# Mutating a nanobody against catechol O-methyltransferase

Our target was catechol O-methyltransferase from Pinidae: MFPQILSRLWSYFVFLCSKKARLTGQSPDGREIALLQYVLKNAEKGNAEAVLGAIDDYTRRVWLMNIGKEAGSILESAVQRCNPRLALELGTYCGYSAIKIASKMAKPESKLISLEMNPANCNVAKAMKEHAGHATKVEIVEGTLSDSLEELCEILEDEGVPYFDFIFMDHSKQSYLSDFMLLKERGMIGKGTVIVANNVGMDFFNYLRINLEELETEEHKCSAEYLSLLPSTVTVSTYKADLPIFIST

Our starting nanobody, numbered sequentially along the chain, was: QVQLQESGGGLVQPGGSLRLSCAASGFFFFHYIMSWVRQAPGEGREWVSDITPSGSEAFYADSVKGRFTIARDNVKNTLYLLMDSLKSDDTAVYYCARSKTTKRTRDLSDLDHWGQGTQVTVSS

Predicted starting complex, target first:
């Protein structure tokens, strides 16, 4: 345990010192690929819990941008309560939370669409979800939300679903509010949509607290994790507003 | 399966008003930019107006600005064009169309589904 903590601290320091890694989400030492290799070797193919366990085991000695245990438990609980037909994740990374979400989706033909802007992370996540037995349940889309709007419209039409039941935000927290507004403008959030925001930023957090007629929000304070120096907040919100109506006077 | 059905056209005197409607079905109307396009006798198709999916913004050709109003009802899946101060130059078949792009454009090639059109005639 203690030597693994030192190794993890060092790997976090390496990540922090890399401007490219902080901008792209791809670490300079190839840890994302190394994680995939470790999972392929140490987890039974088709066993999502084994994959998640192997990722957890690897992260004891190597820091990764994965969701923490406390926030992950809140996310899983929110997925189970919502029981979504079609879910959207913003920020795939290596696919850890995508596998957590997909494994808790119980409806027949339920699907998670997960957006990742970094091509190398997309490739890792595609292999990760396939090994976890979620090859068809999780679809990785390369791009930001704004890059992906046309593809998302096509997916909603193809699935016969008017908007996403569940949205998980775990990308750049500076983008949470603008991406929420973009989803709302495009009619991709509707009454009953559950929105989980990991490590919520000030601007989106203030929006949620002010707009109580639009959103009903649970706030979950998560303790500082070992290598995280700051506590974080996970929000679980339910969208309450009807679809927009614009009628000329 | 995508269907757009215009109605509300007719014969009107100059200075008169009409309200066009377009009933949409077979798709999730509220995801799409919707447009009105017109075609006068012997002429090409002319973009008239479009409106964002939420209805938050509406845009008009200079020839109709201030006289026409585009609107949408995302509960009833209906697009509207309210036409006031009609002129003889407004005589045309009016089409409802759906944009295939998620960005606003005046390019008619971005319109992937069209209604059958409704005739508007402004006669003196």
């Amino acid at each position: 345990m203690f030597p693994q903590i030192l190794s993890r601290l060092w790997s976090y320091f390496v990540f922090l010192c890399s401007k490219k890694a902080r901008l792209t989400g791809q670490s300079p030492d190839g840890r994302e690929i190394a994680l995939l290799q470790y999972v392929l070797k140490n987890a039974e193919k088709g066993n999502a819990e084994a994959v998640l366990g192997a990722i957890d085991d690897y992260t004891r000695r190597v820091w990764l941008m994965n969701i923490g245990k406390e926030a992950g438990s809140i996310l899983e609980s929110a997925v189970q309560r919502c029981n979504p037909r079609l879910a959207l994740e913003l920020g795939t990374y290596c696919g850890y939370s995508a596998i957590k979400i997909a494994s808790k989706m119980a409806k027949p033909e339920s699907k998670l669409i997960s957006l990742e802007m970094n091509p190398a992370n997309c490739n890792v996540a595609k292999a990760m979800k396939e090994h976890a037995g979620h090859a068809t349940k999780v679809e990785i889309v390369e791009g930001t939300l704004s890059d992906s709007l046309e593809e998302l419209c096509e997916i909603l039409e193809d699935e016969g679903v008017p908007y996403f039941d569940f949205i998980f935000m775990d990308h750049s927290k500076q983008s949470y509010l603008s991406d929420f507004m973009l989803l709302k403008e495009r009619g991709m959030i509707g009454k009953g949509t559950v929105i989980v925001a990991n490590n919520v930023g000030m601007d989106f957090f203030n929006y949620l607290r002010i707009n109580l007629e639009e959103l009903e929000t649970e706030e979950h304070k998560c303790s500082a994790e070992y290598l995280s120096l700051l506590p974080s907040t996970v929000t679980v919100s339910t969208y309450k507003a009807d679809l927009p109506i614009f009628i000329s006077t | 399966q995508v269907q757009l059905q215009e109605s509300g056209g007719g014969l009107v005197q100059p200075g008169g008003s009409l309200r066009l409607s377009c009933a949409a079905s077979g798709f999730f109307f509220f995801h799409y930019i919707m447009s009105w396009v017109r075609q006068a006798p012997g002429e090409g198709r002319e973009w008239v107006s479009d409106i964002t999916p939420s209805g938050s913004e509406a845009f008009y050709a200079d020839s109709v600005k201030g006289r026409f109003t585009i609107a949408r009802d995302n509960v009833k899946n209906t697009l509207y064009l309210l036409m006031d101060s009609l002129k003889s130059d407004d005589t045309a078949v009016y089409y409802c169309a759906r944009s295939k792009t998620t960005k606003r454009t005046r390019d008619l090639s971005d319109l992937d589904h069209w209604g059958q059109g409704t005739q508007v005639t402004v006669s003196s």

All structures and binding effects here were computed, and none was tested by experiment.

## 1. F30→H, Y32→F, P53→Y, G55→P

We began with F30→H and Y32→F in the binder's CDR1 loop, plus P53→Y and G55→P in CDR2. This variant was predicted to bind more weakly than its parent, the starting design.

H30 gained hydrogen bonds to the target backbone, and Y53 and P55 rested against target E185. But F32, lacking a hydroxyl, lost the hydrogen bond to target E157, and binder T52 lost its bond to E185. Those losses may have outweighed the gains.

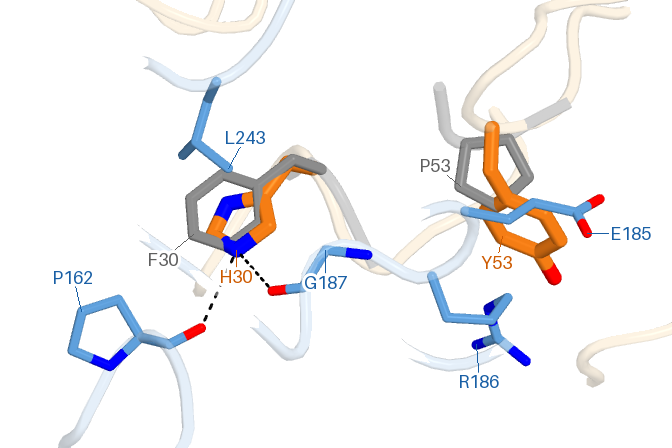
F30→H and P53→Y beside target P162, E185, R186 and G187, with old side chains gray, new ones orange and target residues blue. These views use one predicted model apiece and draw its polar contacts as dashes; the text counts only contacts that most of the models share.

## 2. S56→Y, T102→K

From the same parent, S56→Y in CDR2 and T102→K in CDR3 gave far weaker predicted binding.

S56 had hydrogen-bonded to target E185, while T102 had nestled against the target's helical L149, E150 and R186. The variant could not be placed reliably, perhaps because these sites had little room for larger side chains.

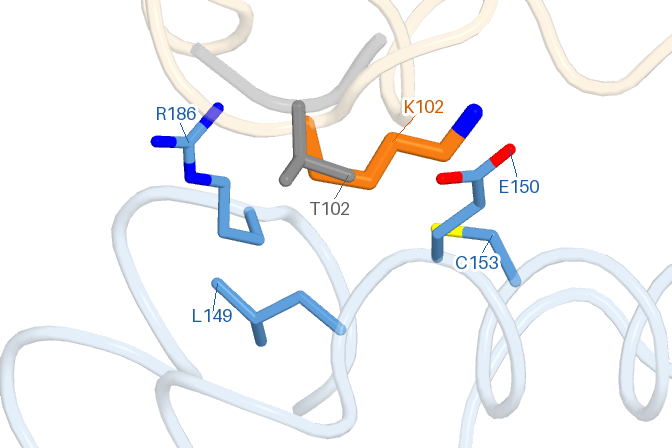
T102→K beside target L149, E150 and R186.

## 3. H31→V, I33→L, T52→I, P53→V

Next came H31→V and I33→L in CDR1, with T52→I and P53→V in CDR2, a combination predicted to bind much more weakly.

No dependable pose emerged, so consider what was removed. H31 had hydrogen-bonded to the backbone of target P162 and R186, and T52 to target E185. Hydrocarbon side chains cannot make those bonds, which plausibly contributed.

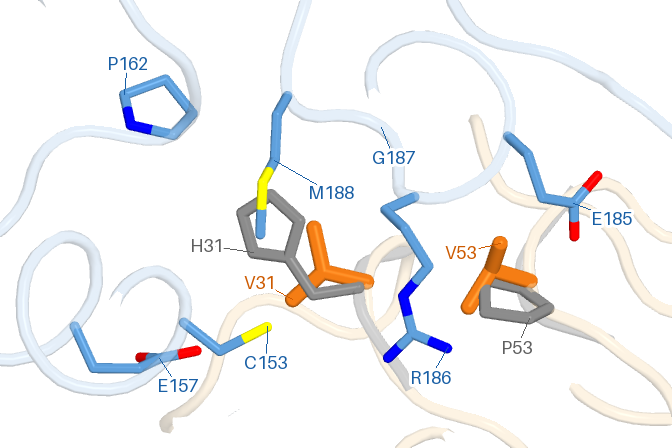
H31→V and P53→V overlaid on the parent's pose, near target P162, R186 and G187.

## 4. F30→R, T101→K

With F30→R in CDR1 and T101→K in CDR3, the nanobody was predicted to bind more weakly.

R30 kept phenylalanine's contacts with target P162 and L243 and bonded to the backbone of G187 and I189. Binder position 101 only grazed target E150, before and after. The cost may have come elsewhere, since binder F28 and T102 lost their backbone hydrogen bonds to target E157 and R186.

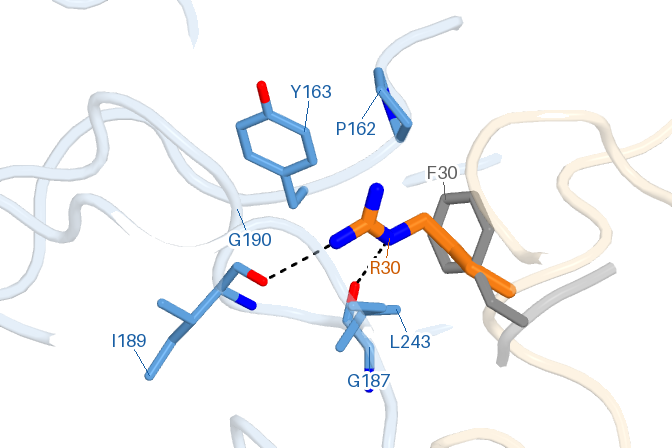
F30→R beside target P162, G187, I189 and L243.

## 5. F28→T, Y32→V, K100→H, T101→V

Predicted binding fell sharply when F28→T and Y32→V in CDR1 joined K100→H and T101→V in CDR3.

F28 had covered target E157, G160, V161 and P162, and Y32 had bonded to E157, whereas the CDR3 pair had only brushed target E150. The lost aromatics were therefore the likelier cause, though the variant's pose was uncertain.

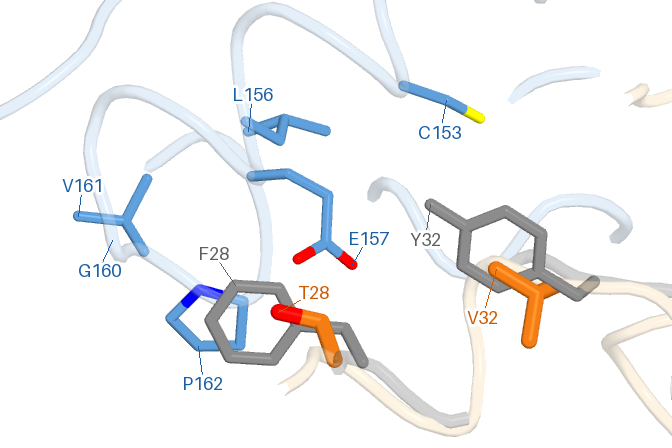
F28→T and Y32→V beside target E157, G160, V161 and P162.

## 6. F30→G, Y32→H, P53→N, S54→G

A variant carrying F30→G and Y32→H in CDR1, and P53→N and S54→G in CDR2, was predicted to bind more weakly.

G30 gave up packing against target P162 and L243, and H32 lost the hydrogen bond to target E157. Meanwhile, N53 still touched target R186, and G54 kept its backbone bonds to target E185. That pattern suggested the trouble lay mainly in CDR1.

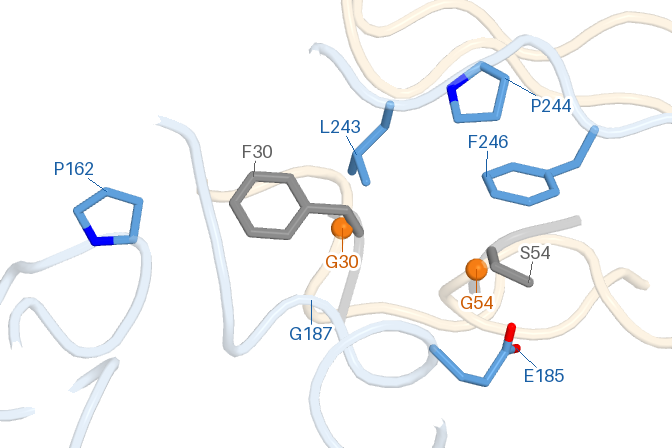
S54→G and F30→G beside target P162, E185, G187 and L243.

## 7. F30→Q, S54→G, E57→G, T101→K

Now take F30→Q in CDR1, S54→G and E57→G in CDR2, and T101→K in CDR3. This variant was predicted to bind more tightly and became the parent.

Q30 traded some aromatic packing for a hydrogen bond to the backbone of target P162. G54 lost serine's side-chain bond to target E185 but held on through its backbone, while positions 57 and 101 made little or no contact. Notice that S54→G and T101→K had also appeared in losing variants. The contacts did not single out a cause.

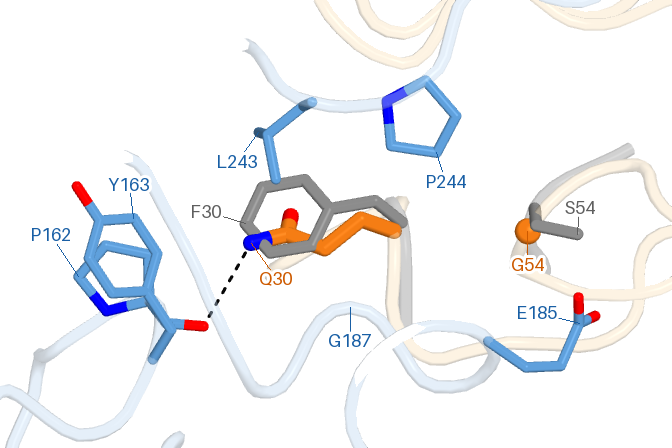
F30→Q and S54→G beside target P162, E185 and G187.

## 8. H31→N, T102→S

Adding H31→N in CDR1 and T102→S in CDR3 tightened predicted binding again, and both mutations were carried forward.

N31 shed histidine's packing but bonded to the backbone of target G187 as well as P162 and R186. S102 kept its backbone bond to target R186 and added one to E150. Binder Q30 also switched its bond from target P162 to G187. Smaller polar residues may have let both loops settle into better hydrogen-bonding geometry.

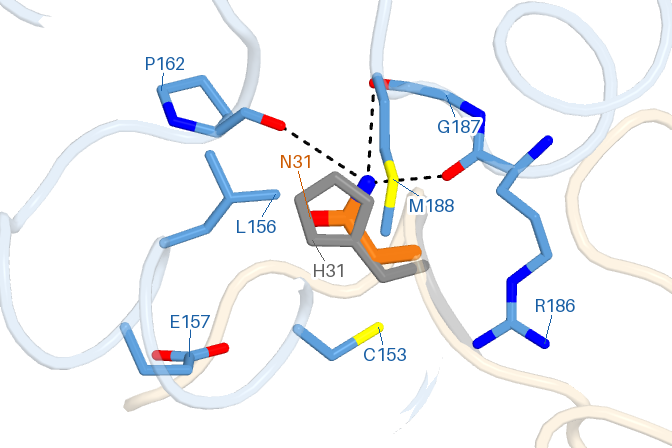
H31→N beside target P162, R186 and G187.

## 9. I51→T, G57→R

On this new parent, the CDR2 mutations I51→T and G57→R made predicted binding far weaker.

I51 had only skimmed target S248, G57 had no lasting contact, and the variant had no trustworthy pose. Contacts left this result unexplained, although the loop's shape might have changed.

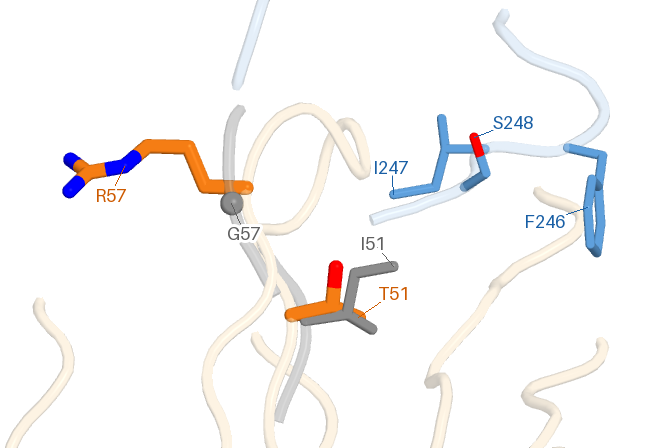
I51→T and G57→R near target F246, I247 and S248.

## 10. N31→D, T52→E

Pairing N31→D in CDR1 with T52→E in CDR2 produced a variant predicted to bind much more weakly.

Its placement was unresolved, but chemistry offered a possible reason. Aspartate lacks the amide with which N31 could donate hydrogen bonds to the target backbone. Glutamate, in turn, put a negative charge where T52 had bonded to the target's negative E185.

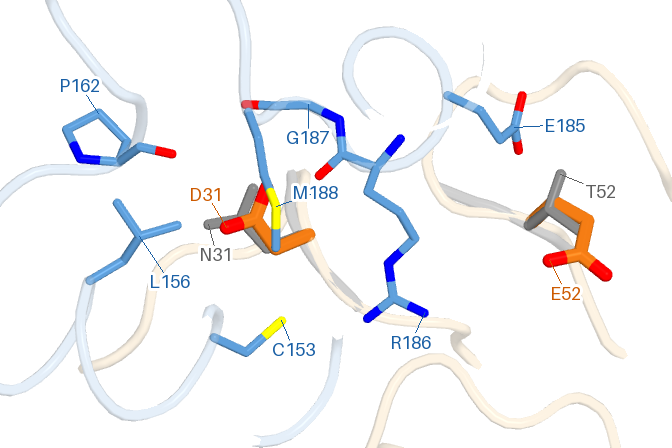
N31→D and T52→E overlaid on the parent's pose, near target P162, E185, R186 and G187.

## 11. N31→F, Y32→K, I51→L, G55→D

What about N31→F and Y32→K in CDR1, with I51→L and G55→D in CDR2? Predicted binding was far weaker.

Phenylalanine could not reproduce N31's side-chain bonds, lysine replaced the tyrosine that had engaged target E157, and D55 brought an acid near target E185. Any of these could have hurt, and there was no convincing complex to inspect.

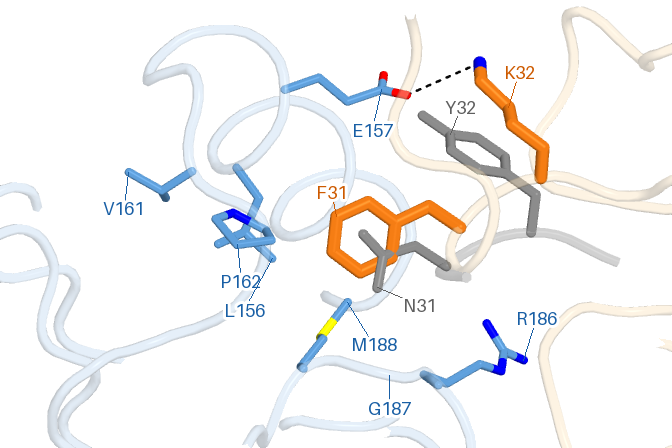
N31→F and Y32→K beside target E157, P162, R186 and G187.

## 12. F28→K, G54→N

The variant with F28→K in CDR1 and G54→N in CDR2 was also predicted to bind far more weakly.

F28 had lain across target L156, E157 and G160 through P162, a partly nonpolar patch that probably suited a ring better than a charged chain. Asparagine may also have disturbed G54's backbone bonds to target E185. The new contacts could not be established.

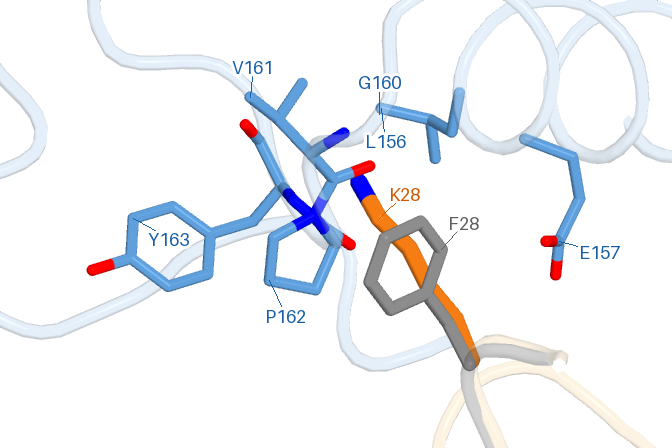
F28→K overlaid on the parent's pose, near target L156, E157, V161 and P162.

## 13. N31→R, G54→S

Combining N31→R in CDR1 with G54→S in CDR2 greatly weakened predicted binding.

The variant found no secure pose. Serine at 54 had bonded to target E185 in the starting design, so suspicion fell on arginine, which was perhaps too long for N31's niche against the target backbone.

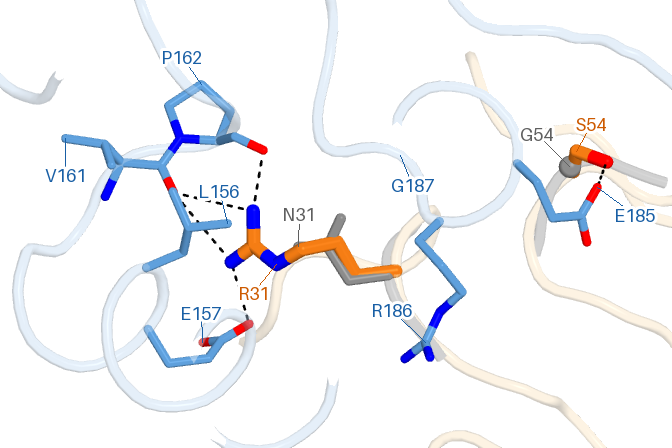
N31→R and G54→S beside target P162, E185, R186 and G187.

## 14. Q30→S, S102→E

Much weaker binding was likewise predicted for Q30→S in CDR1 with S102→E in CDR3.

Serine may have been too short to reach Q30's target partners, P162, G187 and L243. Glutamate may have been repelled by target E150, which S102 had bonded to. Without a reliable pose, both ideas remained conjecture.

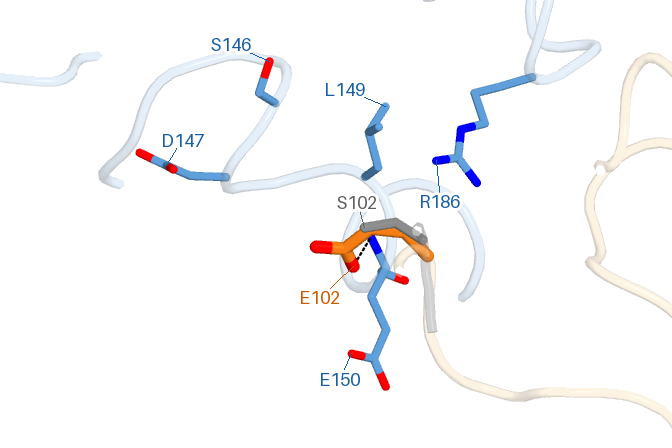
S102→E beside target D147, L149, E150 and R186.

## 15. R104→P, T105→S

With R104→P and T105→S in CDR3, the nanobody was predicted to bind more tightly, and both mutations were kept.

Neither position touched the target consistently, before or after. Over in CDR2, however, G55 gained a backbone hydrogen bond to target E185, and S56 packed against that same residue. Proline might have stiffened CDR3, but any such effect was indirect.

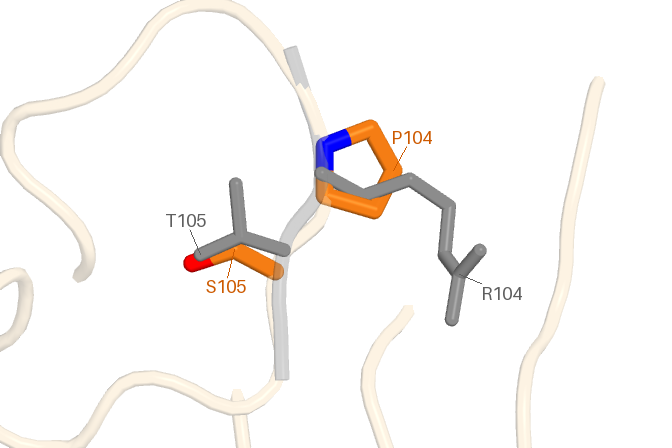
R104→P and T105→S, with no target residue close enough to draw.

## What this target wanted from a binder

The best design was variant 15, predicted to bind far more tightly than the start. It carried F30→Q, H31→N, S54→G, E57→G, T101→K, T102→S, R104→P and T105→S.

Its sequence was: QVQLQESGGGLVQPGGSLRLSCAASGFFFQNYIMSWVRQAPGEGREWVSDITPGGSGAFYADSVKGRFTIARDNVKNTLYLLMDSLKSDDTAVYYCARSKKSKPSRDLSDLDHWGQGTQVTVSS

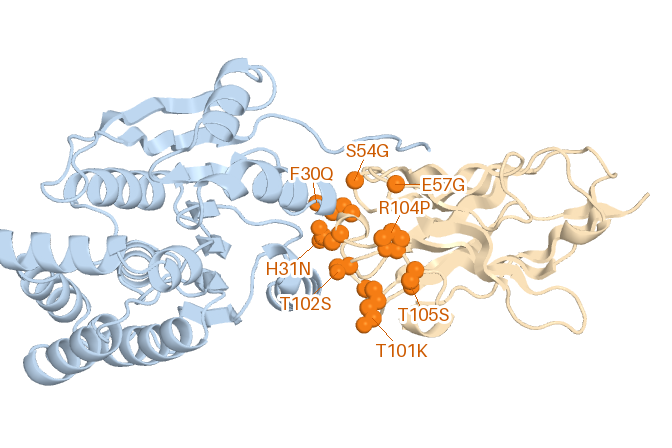
The final complex, with the target pale blue, the binder pale orange and side chains changed from the start as orange spheres.

So what should you take away? Mutations always came in groups, so each position's lesson is an inference.

In CDR1, the predictions favored aromatic F28 on the target patch from L156 to P162, Y32's hydroxyl toward target E157, and neutral amides at 30 and 31 for the target backbone around P162, R186 and G187.

In CDR2, they favored small, uncharged residues around target E185, with hydroxyls at 52 and 56 and glycines at 54 and 55. In CDR3, they favored a small polar residue at 102, against target L149, E150 and R186. The binder's framework added contacts with the target's tail through Y60, A71, R72, D73 and V75.

They disfavored combinations that removed F28 or Y32, put charged or purely hydrophobic side chains at 31, placed long charged ones at 102, or crowded target E185 with bulky or acidic residues.